Side-chain replacements in a nanobody against copper resistance protein C

The target is copper resistance protein C from Alphaproteobacteria.

Target sequence: MMTRFMYLALAAALGTAVATSALAHSSKETTSPPDGSTVAQSPDAIVMTFDAPMRITLIQVTGQDGTDYPVTRTDNMAPSKTFQAVPAALPDGSYTVNWRGLAEDGHAMDGSFTFSVGN

Starting nanobody, numbered sequentially along the chain: QVQLVETGGGLVQAGGSLRLSCVASGGTFKILWMGWFRQAPGKERDFVAGINGSSGSTYYQDSVKGRFTISRDNAKNTVYLQMNSLKPEDTAVYYCKAIVLDLRGLGYIPDVWGRGTLVTVSS

A model of the two together, with the target as the first chain:
Amino acid sequence: MMTRFMYLALAAALGTAVATSALAHSSKETTSPPDGSTVAQSPDAIVMTFDAPMRITLIQVTGQDGTDYPVTRTDNMAPSKTFQAVPAALPDGSYTVNWRGLAEDGHAMDGSFTFSVGN
Amino acid sequence: QVQLVETGGGLVQAGGSLRLSCVASGGTFKILWMGWFRQAPGKERDFVAGINGSSGSTYYQDSVKGRFTISRDNAKNTVYLQMNSLKPEDTAVYYCKAIVLDLRGLGYIPDVWGRGTLVTVSS
Repeated sequence: MMTRFMYLALAAALGTAVATSALAHSSKETTSPPDGSTVAQSPDAIVMTFDAPMRITLIQVTGQDGTDYPVTRTDNMAPSKTFQAVPAALPDGSYTVNWRGLAEDGHAMDGSFTFSVGN
Repeated sequence: QVQLVETGGGLVQAGGSLRLSCVASGGTFKILWMGWFRQAPGKERDFVAGINGSSGSTYYQDSVKGRFTISRDNAKNTVYLQMNSLKPEDTAVYYCKAIVLDLRGLGYIPDVWGRGTLVTVSS
């Protein structure tokens, strides 16, 4: 119940669901690199797209050995459906992007996705 | 605020086993990553093993693969390092490290370290 941003992603839920009291929480809908994917070389950007505006307050990229890789932001912490930032050069390996944000109603949300660089 | 405490170090003969524990406490937080590093006398602190807080994926330094196993108990905010087939070259102070998301207002903290626990492997 508390993890309704999974909304049962499923949800397929068609839009029949009506709004009873605000389920105004945004959920992450797509990423670049795509979640779980492998890209040939370090990406030029990390992009996250949400179903409603999200103010990203934190973004963090971690390698397998716990190395923190800097990310350069250009969004000035403005709410947006699309968040974009420039990661440091990432050597071959596996990475997790962790983020935290504020939905339109001020509710805090967090999430993550993964990708690999190289073969 | 968030603190890491290692336990389980000691003296053991080559070929033996030890299990290290690292407990994270002190506030409301989510663990993004935890792992173990070690520092032998006169050497730099080197990565040993890590576990991702989101995926649970593990990663090991080559020299310990097959001998060491990292695991976690989320209910106790604890990570373990089971060390088997110990060798004298495993002698070091073992440090726990975590990257945490502080849910009460500080954002993430990339470098939370424990005080270390000594492991001595005698030949």

All structures and binding effects described here are computed predictions, and none comes from a laboratory measurement.

The first candidate makes the replacement S54→A in the binder's CDR2. Per the model, it probably leaves recognition of the target intact. The serine forms a hydrogen bond with target S112, whereas alanine, lacking the hydroxyl, only grazes that residue. The bond therefore seems to contribute little. The starting design remains the incumbent, the design on which the next candidate is built.

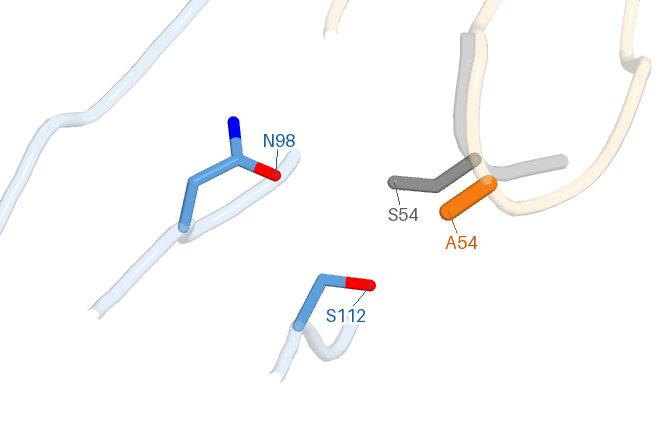
S54→A is shown with target N98 and S112, with the old side chain in gray, the new one in orange and target residues in blue. Only one of the repeated predictions is pictured each time, with dashes for its possible hydrogen bonds; the text goes by what most predictions agree on, which may be fewer bonds.

N52→Q, also in CDR2, produces tighter predicted binding than the incumbent. Both amides form a hydrogen bond with target T96, and elsewhere binder L101 loses its contact with target R100. The contacts do not explain the gain, though glutamine's extra methylene may let it reach T96 more comfortably. This candidate becomes the incumbent.

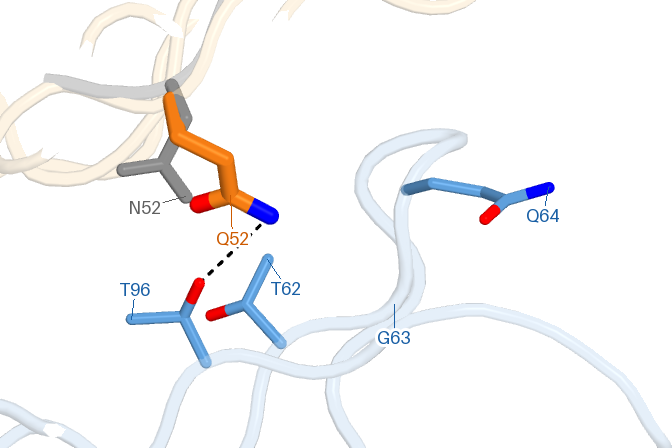
N52→Q is shown with target T62, G63, Q64 and T96.

The I99→K variant, altered in CDR3, is predicted to be a much stronger binder than the incumbent. Lysine lies against target T62 and G66 as isoleucine did, and its charged tip adds a salt bridge to target D68. Binder L101 now rests on target R100 and D110, and the backbone of binder G105 bonds to R100. Meanwhile, binder Y108 lets go of D68 and binder W33 of T62. The likely lesson is that lysine can preserve packing with its hydrocarbon stem while pairing with an acid. The replacement is carried forward.

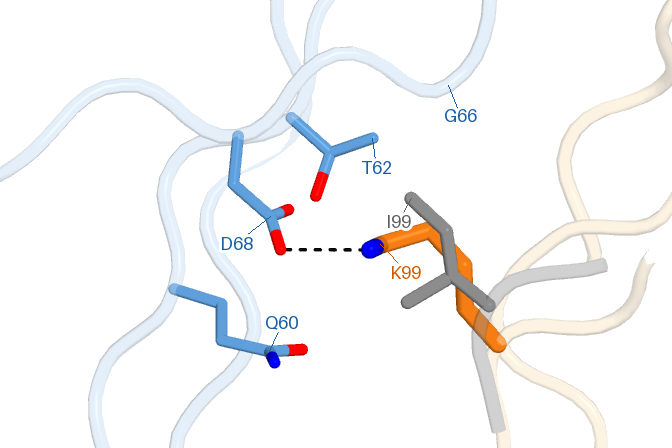
I99→K is shown with target Q60, T62, G66 and D68.

Should R104→G be adopted in CDR3, the target is expected to be held about equally tightly. The arginine only brushes target R100, and glycine makes no lasting contact with the target. This side chain appears to do little at the interface, and the incumbent stays.

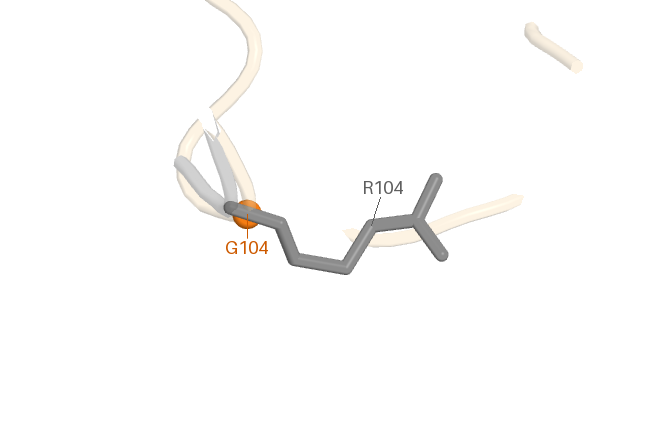
R104→G is shown alone, with no target residue close enough to be drawn.

Per the model, S54→A/L101→W, spanning CDR2 and CDR3, probably leaves recognition much as it is. Position 54 makes only glancing contacts either way. Where leucine rests on target R100 and D110, tryptophan spreads over L58, I59, Q60, N98, W99 and R100 and forms a hydrogen bond with Q60. Binder L32, W33 and Q52 also gain contacts, but binder L106 loses its hold on target T57 and L102. The gains and losses may cancel, so a broader footprint need not be an improvement. The incumbent is kept.

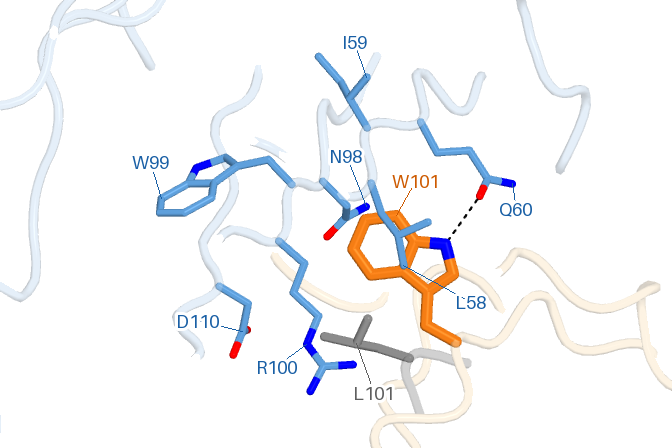
L101→W is shown with target L58, I59, Q60, N98, W99, R100 and D110.

S54→A/D111→Y, again in CDR2 and CDR3, produces far looser predicted binding than the incumbent. Binder D111 sits near target D68, another negative charge. Tyrosine removes that repulsion, leans on D68, and forms hydrogen bonds with it and with the backbone of target G66, while binder K99 loses contact with G66. These mostly favorable changes do not explain the drop. Since S54→A alone was neutral earlier, suspicion falls on the tyrosine, which might disturb K99, but it is not tested by itself. Neither replacement is kept.

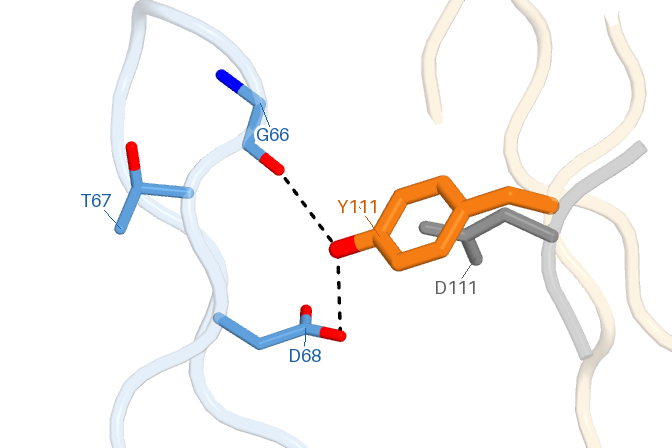
D111→Y is shown with target G66, T67 and D68.

The S54→Y/G105→P variant, set against the incumbent, is modelled as a roughly equivalent binder. In CDR2, tyrosine covers target T96, S112, F113 and T114 and forms a hydrogen bond with D35. In CDR3, proline, which has no backbone NH to donate, loses the bond that glycine makes to target R100. Binder L106 also leaves target T57 and L102, while binder W33, Q52 and D102 gain contacts. One replacement may offset the other, but their effects cannot be separated here. The incumbent stands.

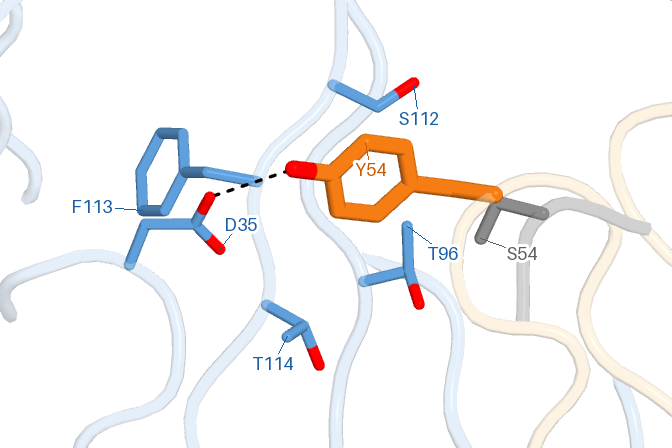
S54→Y is shown with target D35, T96, S112, F113 and T114.

Should Y108→V be adopted in CDR3, the model expects an essentially unchanged grip on the target. Both side chains lie against target L58. A small nonpolar group seems sufficient for that contact, with no need for the ring or its hydroxyl. The incumbent retains its tyrosine.

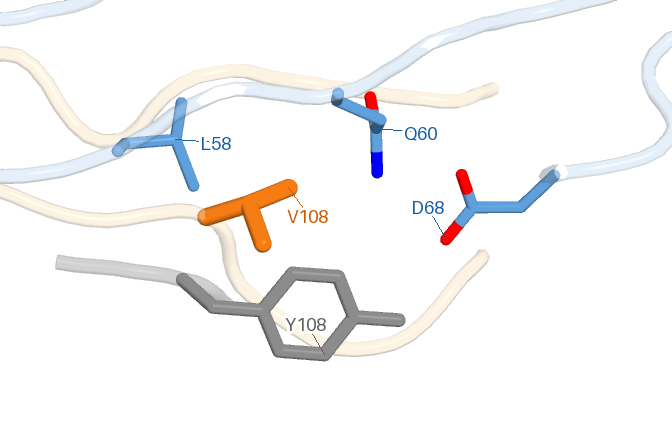
Y108→V is shown with target L58, Q60 and D68.

Per the model, S54→A/I109→N, in CDR2 and CDR3, probably enhances recognition of the target. Alanine still only skims target S112, and neither residue at position 109 makes steady contact. The differences lie elsewhere: binder Y108 settles against target I59 and forms a hydrogen bond with its backbone, and binder W33 regains target T62. Asparagine may help indirectly by changing how CDR3 sits, although it is never tried without the alanine. Both replacements enter the new incumbent.

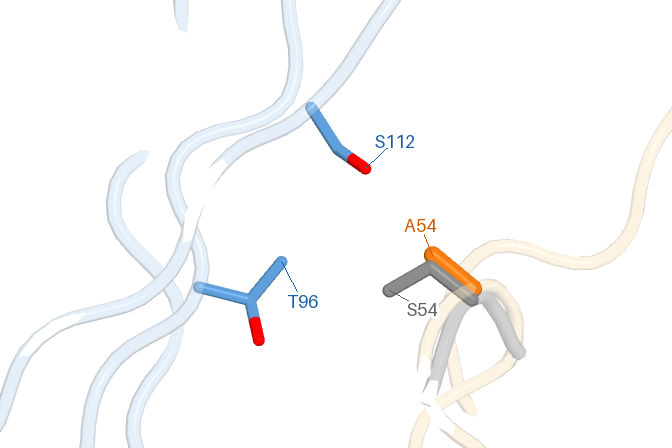
S54→A is shown with target T96 and S112.

L101→Q in CDR3 produces much looser predicted binding than the incumbent. Leucine rests on target R100 and D110. Glutamine stays against R100 and trades packing on D110 for a hydrogen bond. Given that tryptophan was tolerated in an earlier pair, this position probably needs nonpolar bulk, and the new bond may not repay the cost of taking an amide out of water. Leucine stays.

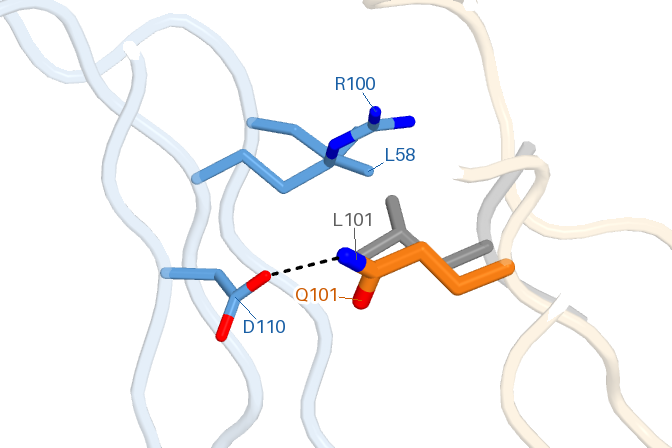
L101→Q is shown with target L58, R100 and D110.

The L32→F variant, changed in CDR1, is predicted to be a far weaker binder than the incumbent. Either residue lies against target N98, but with phenylalanine the neighboring binder W33 loses target T62. That small difference hardly accounts for so large a drop. The rigid ring may fit poorly in a space that suits leucine, and the candidate is set aside.

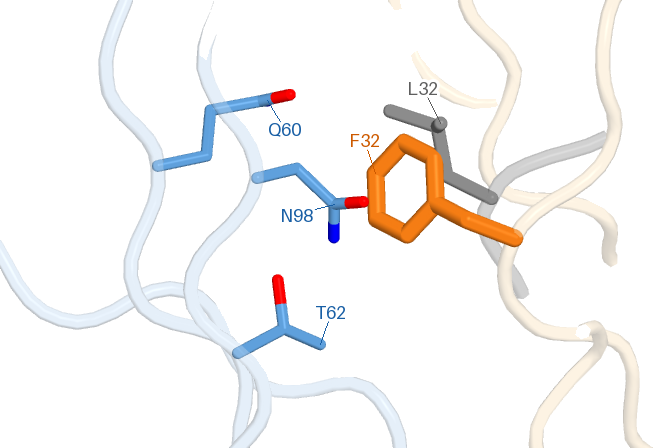
L32→F is shown with target Q60, T62 and N98.

Should W33→N be adopted in CDR1, the target is expected to be held far more weakly. Tryptophan lies across target T62, D65 and G66 and forms a hydrogen bond with the backbone of Q64. Asparagine does none of this and merely grazes target T96 and N98. Binder K99 also loses target G66, and binder Y108 loses I59, while binder Y59 and D102 gain contacts that do not compensate. The broad indole probably anchors the binder on this stretch of the target, so the incumbent keeps it.

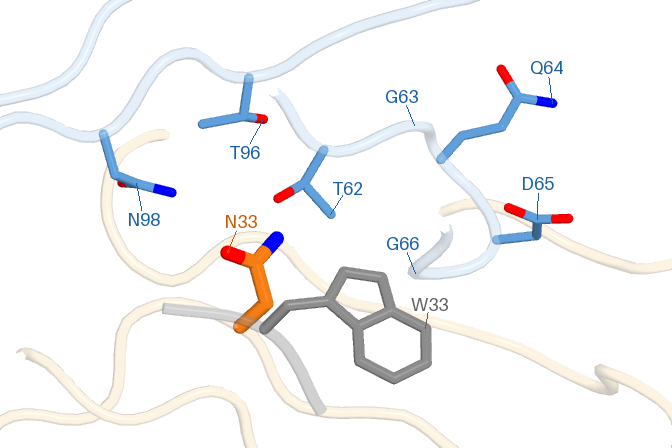
W33→N is shown with target T62, G63, Q64, D65, G66, T96 and N98.

Per the model, Y108→R in CDR3 probably leaves recognition intact. Arginine keeps tyrosine's contacts with target L58 and Q60 and the hydrogen bond to the I59 backbone, though it no longer lies against I59. It adds a salt bridge to target D68, and binder K99 gains a bond to the backbone of target G66. Because K99 already pairs with D68, another positive charge may have little to add. The incumbent is unchanged.

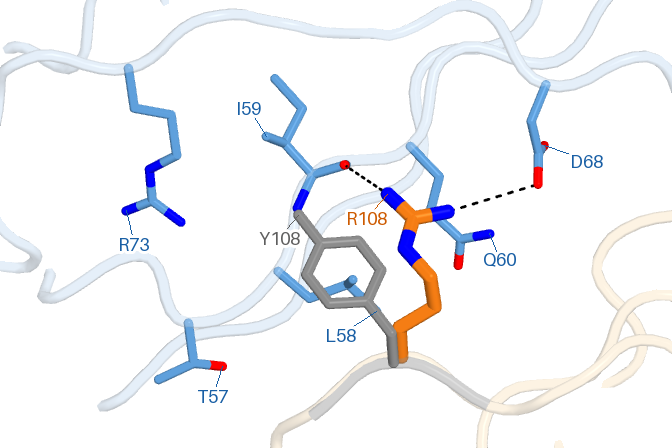
Y108→R is shown with target T57, L58, I59, Q60, D68 and R73.

L106→D in CDR3, compared with the incumbent, produces much looser binding in the model. Leucine sits against target T57 and L102 and bonds to T57 through its backbone, whereas aspartate makes no lasting contact. Binder G105 loses its bond to target R100, though binder D102 gains one, and binder Y108 comes away from target I59. Earlier candidates shed the L106 contacts with no net cost, so the harm may come from placing a charge beside a nonpolar patch and unsettling the loop. The replacement is dropped.

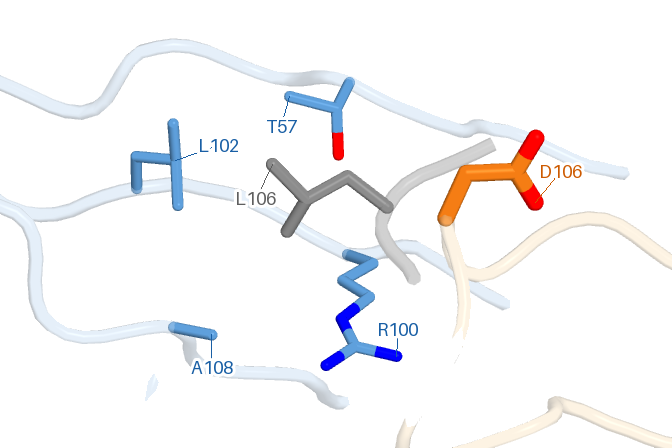
L106→D is shown with target T57, R100, L102 and A108.

The L103→E variant, also in CDR3, is computed to be a weaker binder than the incumbent. Both residues bond to target R100 through the backbone, and binder K99 gains a bond to the backbone of target G66, so the contacts offer no explanation. Glutamate forms no salt bridge with R100 and may be repelled by nearby target D110. Leucine is retained.

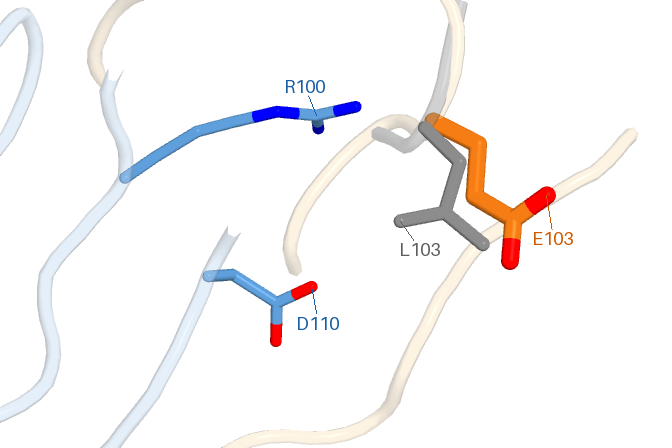
L103→E is shown with target R100 and D110.

Should Q52→L be adopted in CDR2, the predicted hold on the target becomes far weaker. Glutamine forms a hydrogen bond with target T96, which leucine, similar in size but nonpolar, can only brush. Asparagine also made this bond, suggesting that the position needs a polar partner for the threonine hydroxyl. The incumbent stays.

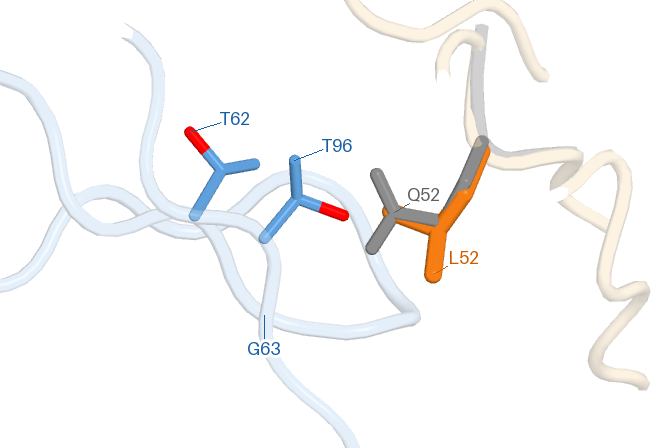
Q52→L is shown with target T62, G63 and T96, with the old binder laid onto the new pose.

The best design overall carries N52→Q/S54→A/I99→K/I109→N. It is predicted to bind far more strongly than the starting nanobody, and the model is confident in its interface.

Final sequence: QVQLVETGGGLVQAGGSLRLSCVASGGTFKILWMGWFRQAPGKERDFVAGIQGASGSTYYQDSVKGRFTISRDNAKNTVYLQMNSLKPEDTAVYYCKAKVLDLRGLGYNPDVWGRGTLVTVSS

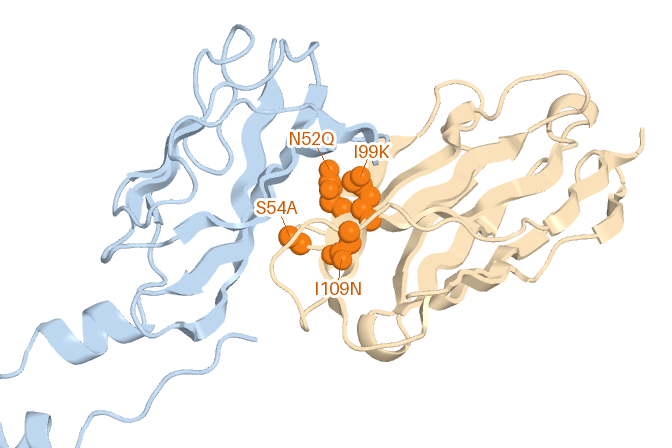
The final complex is shown with the target in pale blue, the binder in pale orange and the side chains that differ from the start as orange spheres.

For this target, the predictions favor a binder with a broad aromatic residue at 33 to cover the target from T62 to G66, an amide at 52, preferably glutamine, to bond with target T96, and lysine at 99 to pair with target D68. They favor leucine at 32 against target N98, nonpolar bulk at 101 against target R100, and leucine at 103 and 106 in a CDR3 whose backbone bonds to target R100 and T57. Binder K30, F47 and Y59 also meet target D110, D65 and Q64, respectively, but their importance is untested. Binder positions 54, 104 and 108 appear tolerant, and asparagine at 109 is favored in combination with alanine at 54.

The predictions argue against acids at binder positions 103 and 106, glutamine at 101, phenylalanine at 32, a small polar residue at 33, leucine at 52 and probably tyrosine at 111. Extra contacts alone do not reliably improve predicted binding. The largest gain comes from adding a complementary charge while keeping the packing already made at that position.